# A nanobody interface on a Thoeris anti-defense 2-like domain

The surface covered by this nanobody consists of several β-strands and their adjoining loops, where exposed hydrophobic side chains lie among polar and acidic ones. It belongs to the target, a Thoeris anti-defense 2-like domain-containing protein from Pantoea.

Target sequence: MSDIPRAPSPAAHTFASAMLTISQNSDAICRRAKWGDTANHVSILPDADDQIQYVFMNDIGTLNFYCPSPEDMLSADWQVIALSD

Starting nanobody: QVQLQESGGGLVQPGGSLRLSCAASGFTINRYEMSWVRQAPGEGREWVSSIIVRIGLTYYADSVKGRFTIARDNVKNTLYLLMDSLKSDDTAVYYCAKADPSRVDSDGSPYWGQGTQVTVSS

Here is the predicted structure of the unmutated complex.
Amino acid sequence: MSDIPRAPSPAAHTFASAMLTISQNSDAICRRAKWGDTANHVSILPDADDQIQYVFMNDIGTLNFYCPSPEDMLSADWQVIALSD
Amino acid sequence: QVQLQESGGGLVQPGGSLRLSCAASGFTINRYEMSWVRQAPGEGREWVSSIIVRIGLTYYADSVKGRFTIARDNVKNTLYLLMDSLKSDDTAVYYCAKADPSRVDSDGSPYWGQGTQVTVSS
């Protein structure tokens, strides 16, 4: 069929690859491609120099420690985004 | 002290435009994720737009895409929402929101401003 997937997006990552990548670059975020047109994302809590802490922010600005679901951990549609990419 | 002060609301006719401002103090807006959220009478809060400042990307709810633009002025430490082609459904109190890392281990709720009323009526 002539139906074409969306234009190229950021390279897809596994869960482990995405979490590792943002742990090494605290100015990056990651998110599932399936989360679509929302601002939902996972990032490293700023100014937590003692340890790496993953946080989830939803689109209205609620911010909690990230508790990945089994679906998240098994998915390979993660995107990592950074300004310096 | 974190403070968010929204302004720029008012009464406009359908098809009109407004620019909302959110003046921030006590933090630097270019280091924090910021959102616009609105609430119509008797309804829950509805997400409008966000900027994820560390990556410079903006996101919009489907109901406002193509009509609203989120922007920031880092010199004035101010977040804007430029609203065009306003409809009666856009009538609400508009709040800006800032994530609050101190609540990450509790309810995670953001810090809110006082809100500014936007009324779209003929």

All structures and binding effects described here are computed, not measured. Residues are numbered sequentially along each chain, without an antibody numbering scheme. Each step mutates the best design so far and is compared with it. Mutations come in groups, so an outcome belongs to the whole group.

## CDR2 and the surrounding loops

The first step is R54G/Y59K. Binder R54 hydrogen-bonds to the backbone of target S26 and lies against D27 and I29, while binder Y59 rests on target T38 and A39. The pair is computed to be strongly unfavorable. No reliable binding arrangement emerges, perhaps because two separate supports of CDR2 are removed together.

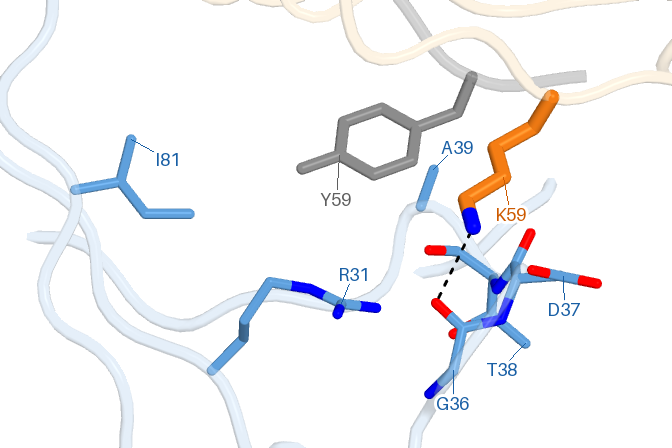
Y59K near target T38 and A39, with the old side chain in gray, the new one in orange and target residues in blue. Throughout, dashed lines are the polar contacts of just the one model drawn; the text follows the consensus of the predictions, so the two can differ.

S50D/S109Y replaces a serine that hydrogen-bonds to the backbone of target D59 and a CDR3 serine with no consistent partner. The variant comes out far behind in the prediction and cannot be placed with confidence. Aspartate near target D59 could be repelled, although the tyrosine may also contribute.

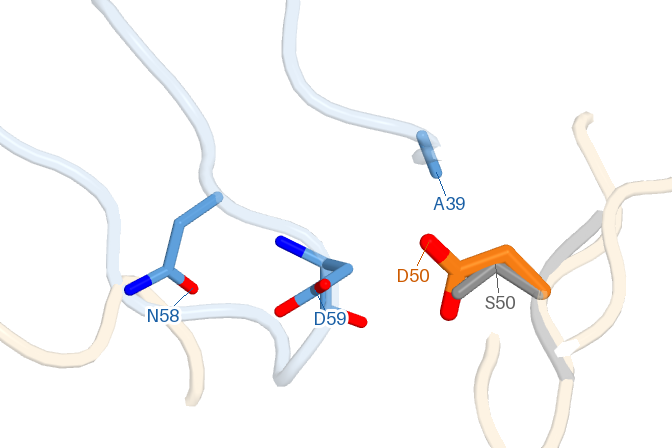
S50D, overlaid on the earlier design's pose, with target A39, N58 and D59.

In S35N/P101V, binder S35 also bonds to the backbone of target D59, and binder P101 grazes target L45 and L63. The modelled interface deteriorates sharply. There is no dependable complex whose contacts could explain why.

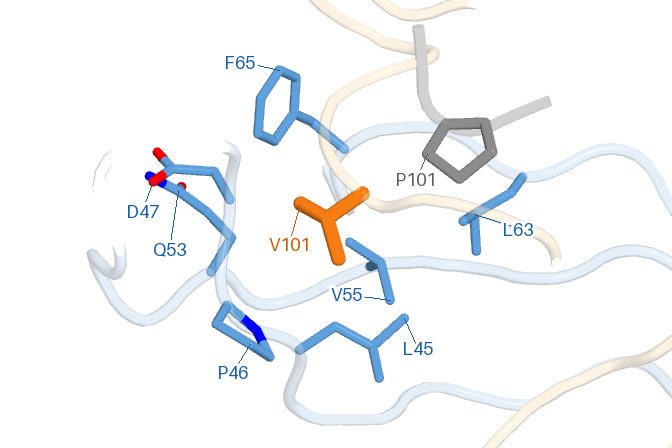
P101V among target L45, P46, L63 and F65.

I52V/S109G/P110L alters binder I52, which lies against target I29, A39 and H41, the unengaged binder S109, and binder P110, which rests on target G61. The combination is computed to be favorable and is carried forward. The new residues make only light contact, and the nanobody shifts. Binder E33 gains a hydrogen bond to target S43 and binder R54 a salt bridge to target D27, while the salt bridge from binder K65 to target D37 is among the losses. The benefit may lie in this reseating.

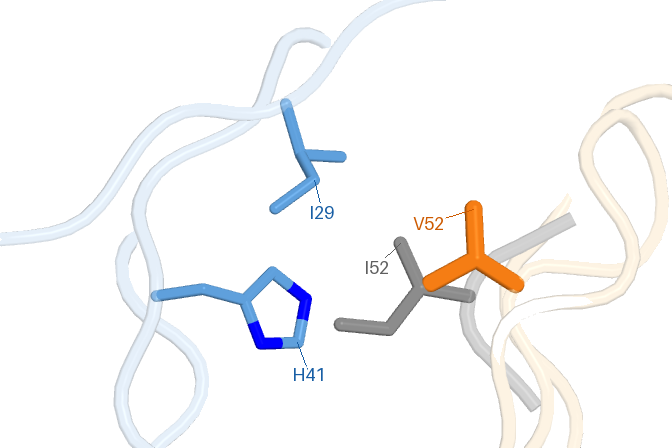
I52V beside target I29 and H41, with the old binder overlaid on the new pose.

Y59T/S102V changes the tyrosine now covering target T38, A39 and H41, and a serine that brushes target A48. It falls far behind in the prediction, with no trustworthy placement. Like lysine earlier, threonine lacks the broad aromatic face that this patch may need.

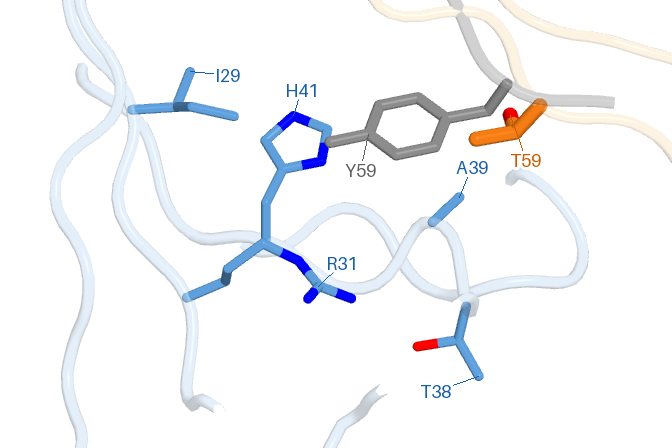
Y59T with target T38, A39 and H41.

## Around target L45, L63 and I81

In R31I/V53R, binder R31 starts with a salt bridge to target D50, whereas binder V53 has no stable contact. The modelled interface improves, and this becomes the best design so far. I31 only skims target L45, but R53 lies against it and hydrogen-bonds to the backbone of target S26 and I44. Binder Y32 also settles on target L45. Arginine's reach and ability to donate hydrogen bonds plausibly put an idle position to use.

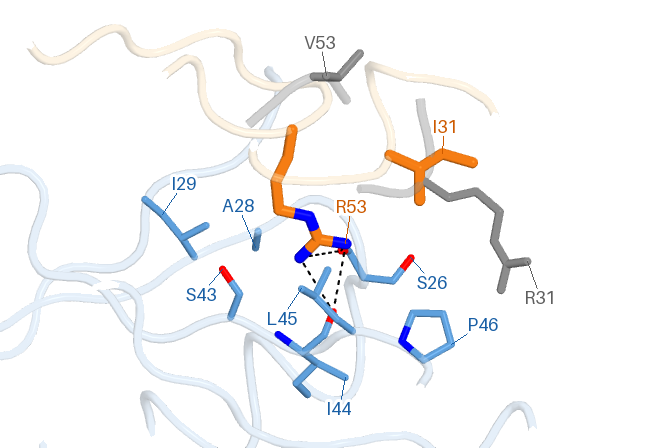
V53R and R31I with target S26, I44 and L45.

I55T/P101Y acts on two hydrophobic contacts: binder I55 with target I29, I81, A82 and L83, and binder P101 with target L45, V55 and L63, alongside D47. The result is computed to be highly unfavorable. T55 retains packing only on target I81, despite a backbone hydrogen bond to S84. Y101 meets target L45, P46 and L63, but binder Y32 and R53 leave L45. Lost nonpolar surface and crowding by the ring are both possible causes.

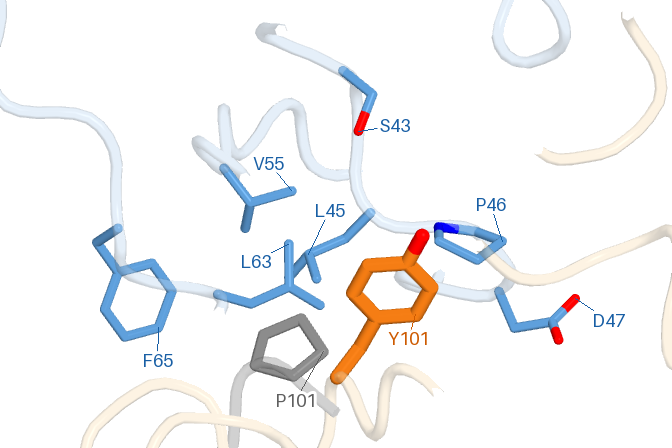
P101Y with target L45, P46, V55 and L63.

A99G/G109R changes two residues facing target L63, the alanine packed against it and the glycine only just in reach. The variant comes out about level in the prediction and is not kept. G99 makes only faint contacts, while R109 forms a backbone-to-backbone hydrogen bond with target L63 and lies along N64 and F65. Gains and losses may cancel.

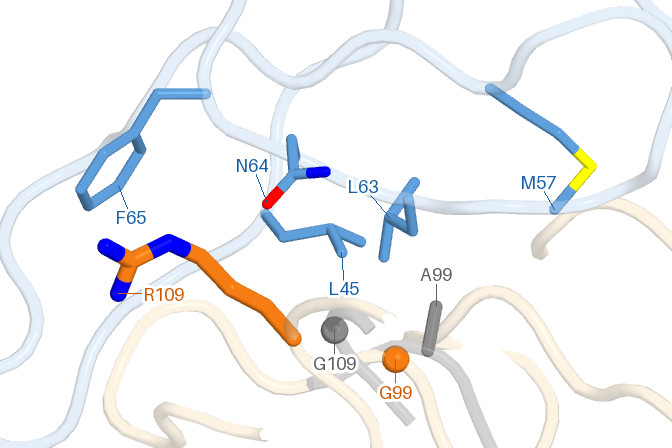
G109R and A99G with target L63, N64 and F65.

I31R/I55V restores arginine where isoleucine skims target L45, and shortens the side chain on target I29, I81, A82 and L83. The pair comes out ahead in the prediction, and both mutations are retained. R31 takes new partners, hydrogen-bonding to target S26 and forming a salt bridge with D27. Binder V55 still covers target I81 to L83, and binder R53 adds a hydrogen bond to target S43. The polar network apparently grows at little cost in packing.

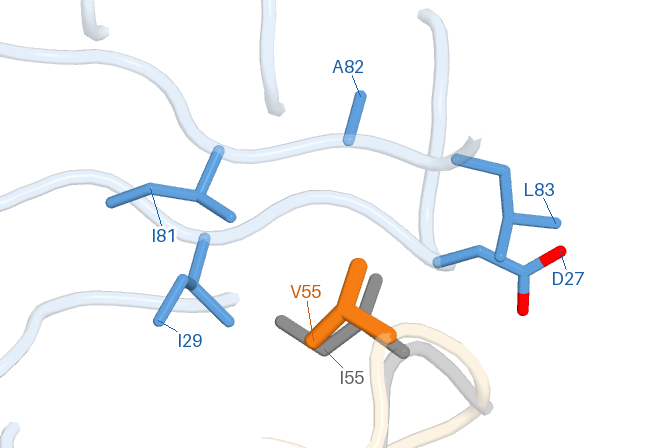
I55V with target I29, I81, A82 and L83.

Y32M/A99S replaces the binder residues resting on target L45 and L63, respectively. The modelled interface deteriorates greatly. M32 finds no lasting partner, S99 merely grazes target L45, M57 and L63, and binder R31 loses its bond to target S26. Methionine may be a poor substitute for the flat ring, and a hydroxyl may suit these nonpolar surroundings badly.

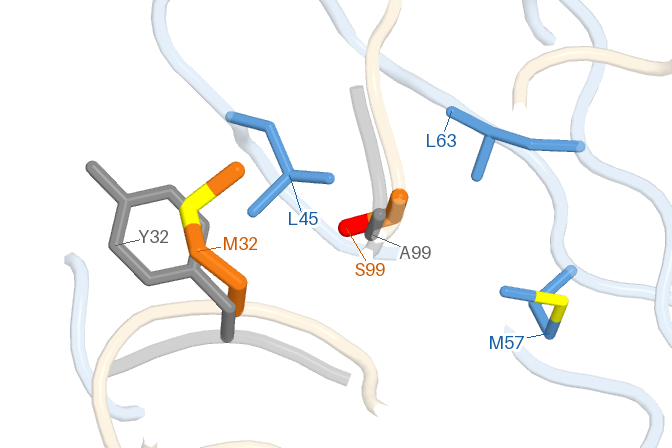
A99S and Y32M with target L45, M57 and L63.

## The CDR2 face and the CDR3 backbone contact

S50K/V55Y/G109H enlarges three binder residues: S50, lightly touching target M57; V55, on target I81 to L83; and G109, lightly touching target L63. It is computed to be very unfavorable, and no credible complex results. Added bulk is a possible cause, but cannot be traced to one site.

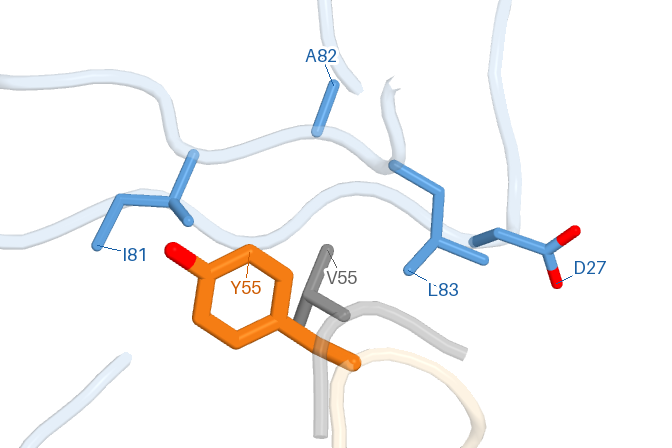
V55Y with target D27, I81, A82 and L83.

V52A/G109K trims the valine now seated on target I29 and H41 and again replaces the glycine beside target L63. The variant lands far behind in the prediction, without a well-defined binding mode. Since a long cation at binder position 109 is tolerated in A99G/G109R, suspicion falls more on lost packing at position 52.

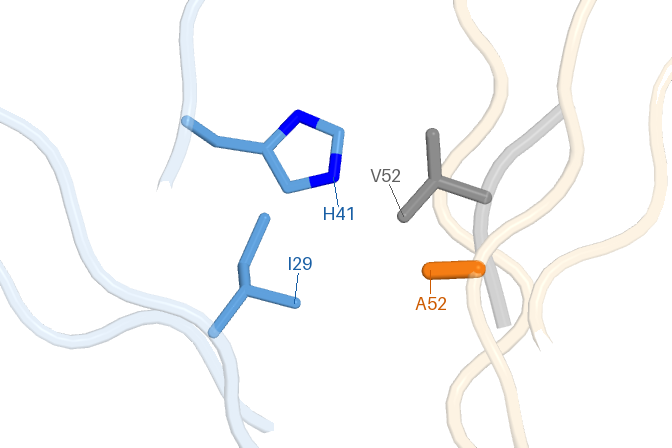
V52A beside target I29 and H41.

In R54E/G108L, binder R54 forms a salt bridge with target D27 and contacts L83, while binder G108 pairs backbone to backbone with target L63. The modelled interface deteriorates severely. L108 preserves that bond and adds contact with target T62. E54 keeps its neighbors, but neither it nor binder R31 now forms a salt bridge with target D27, which suggests that a negative charge disrupts this region.

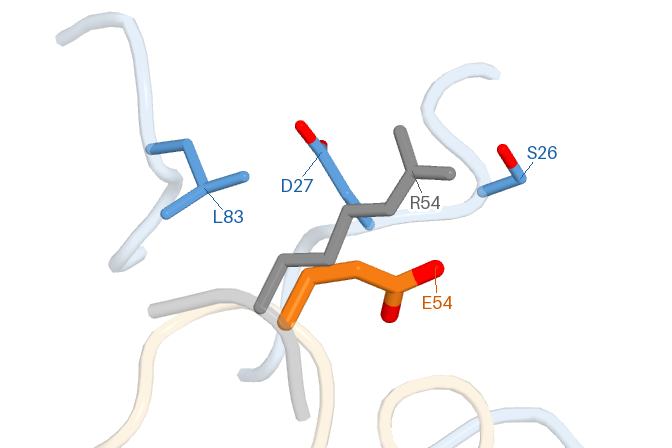
R54E with target S26, D27 and L83.

## The hydrophobic patches and their rims

P101I/V104L exchanges a proline on target L45, L63 and F65 and a valine on target N64 and F65. It comes out behind in the prediction. I101 contacts target L45 and A48, while L104 spreads across L45, L63, N64 and F65. Binder Y32 and R53 lose their packing on target L45, so the larger side chains may displace useful contacts.

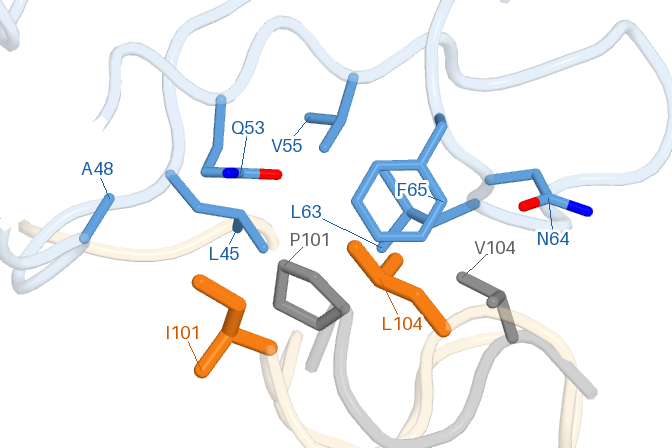
P101I and V104L with target L45, A48, L63, N64 and F65.

V55M/L110Y alters the valine on target I81 to L83 and a leucine that brushes target G61. The pair is computed to be markedly unfavorable. M55 reaches target A28 and I29 but leaves L83, and Y110 hydrogen-bonds to the backbone of target G61. Binder E33, R53 and P101 lose packing on target H41, L45 and F65, respectively, suggesting that the new contacts compromise the fit elsewhere.

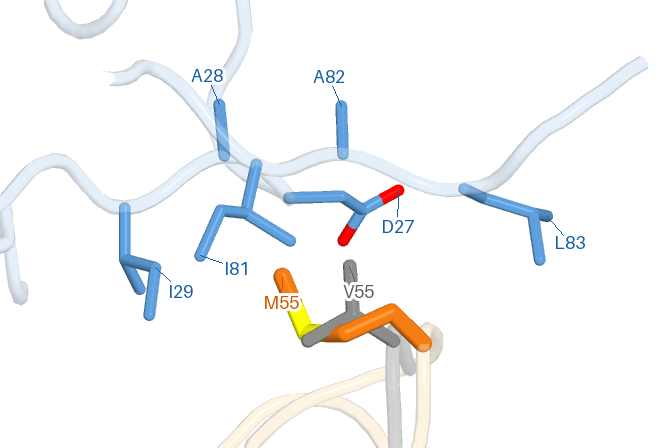
V55M with target A28, I29, I81, A82 and L83.

G108T/G109I gives side chains to two glycines, the first backbone-bonded to target L63 and the second grazing it. The modelled interface deteriorates. Both new residues hydrogen-bond to the backbone of target L63, and I109 covers L63 to F65. However, binder P101 leaves target F65, and binder Y32 and R53 leave target L45, losses that may outweigh the gains.

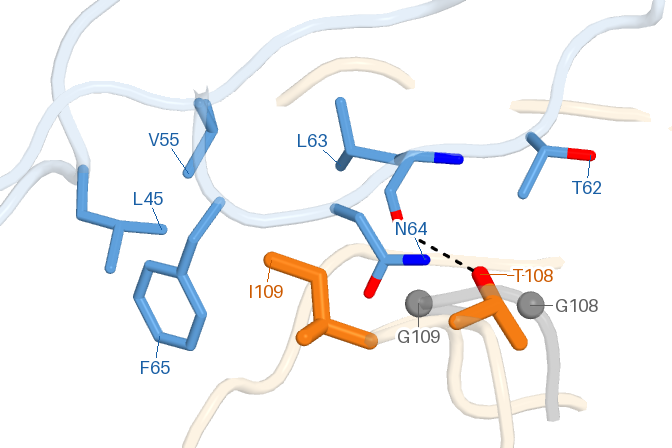
G109I and G108T with target T62, L63, N64 and F65.

S50E/D100T changes residues in slight contact with target M57 and L63, respectively. It is computed to be unfavorable. E50 now lies against target M57, and T100 remains marginal. Binder E33 loses its hydrogen bond to target S43, while binder Y32 and R53 move from target L45 to P46. A larger, charged residue at binder position 50 may disturb the seating, consistent with the aspartate and lysine variants.

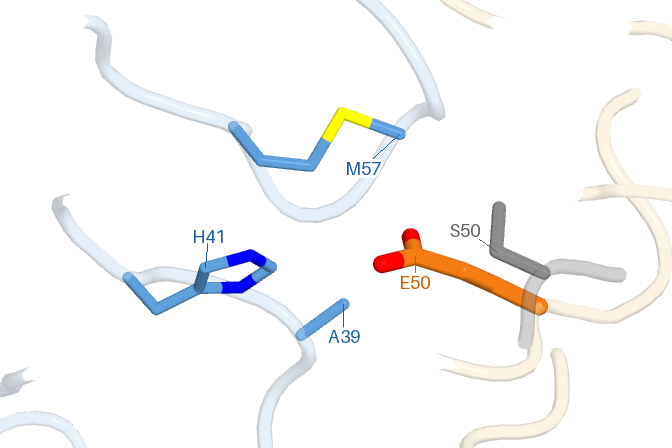
S50E with target A39, H41 and M57.

## The interface as a whole

The best design overall is the one obtained with I31R/I55V. It differs from the start by I52V/V53R/I55V/S109G/P110L and comes out far ahead of it in the prediction, with a confidently modelled interface.

Final nanobody: QVQLQESGGGLVQPGGSLRLSCAASGFTINRYEMSWVRQAPGEGREWVSSIVRRVGLTYYADSVKGRFTIARDNVKNTLYLLMDSLKSDDTAVYYCAKADPSRVDSDGGLYWGQGTQVTVSS

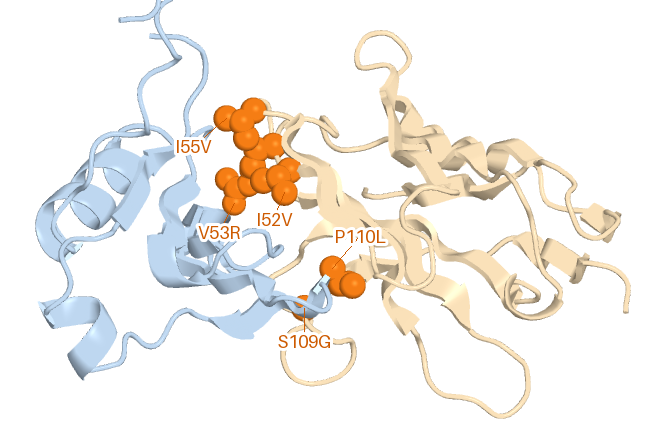
The whole final complex, with the target in pale blue, the binder in pale orange and side chains that differ from the start as orange spheres.

The predictions favor arginines around target S26 and D27. Binder R31 and R54 pair with the aspartate, while binder R53 hydrogen-bonds to target S26, S43 and I44. Binder E33 extends this network through target H41 and S43.

On the hydrophobic patches they favor compact binder side chains: V52 on target I29 and H41, V55 and L57 around target I81, and A99, P101 and V104 across target L45 and L63 to F65. Aromatic binder residues complete the cover, with Y32 on target L45, Y59 on target T38 and A39, and W47 on target A39, I60 and G61. Binder G108 supplies a backbone hydrogen bond to target L63.

Although no mutation is tested alone, the predictions argue against charge at binder position 50, loss of R54 or either tyrosine, alanine at 52, polar or bulky residues at 55, and replacement of P101. Extra CDR3 contacts are not expected to help when they cost Y32 and R53 their hold on target L45.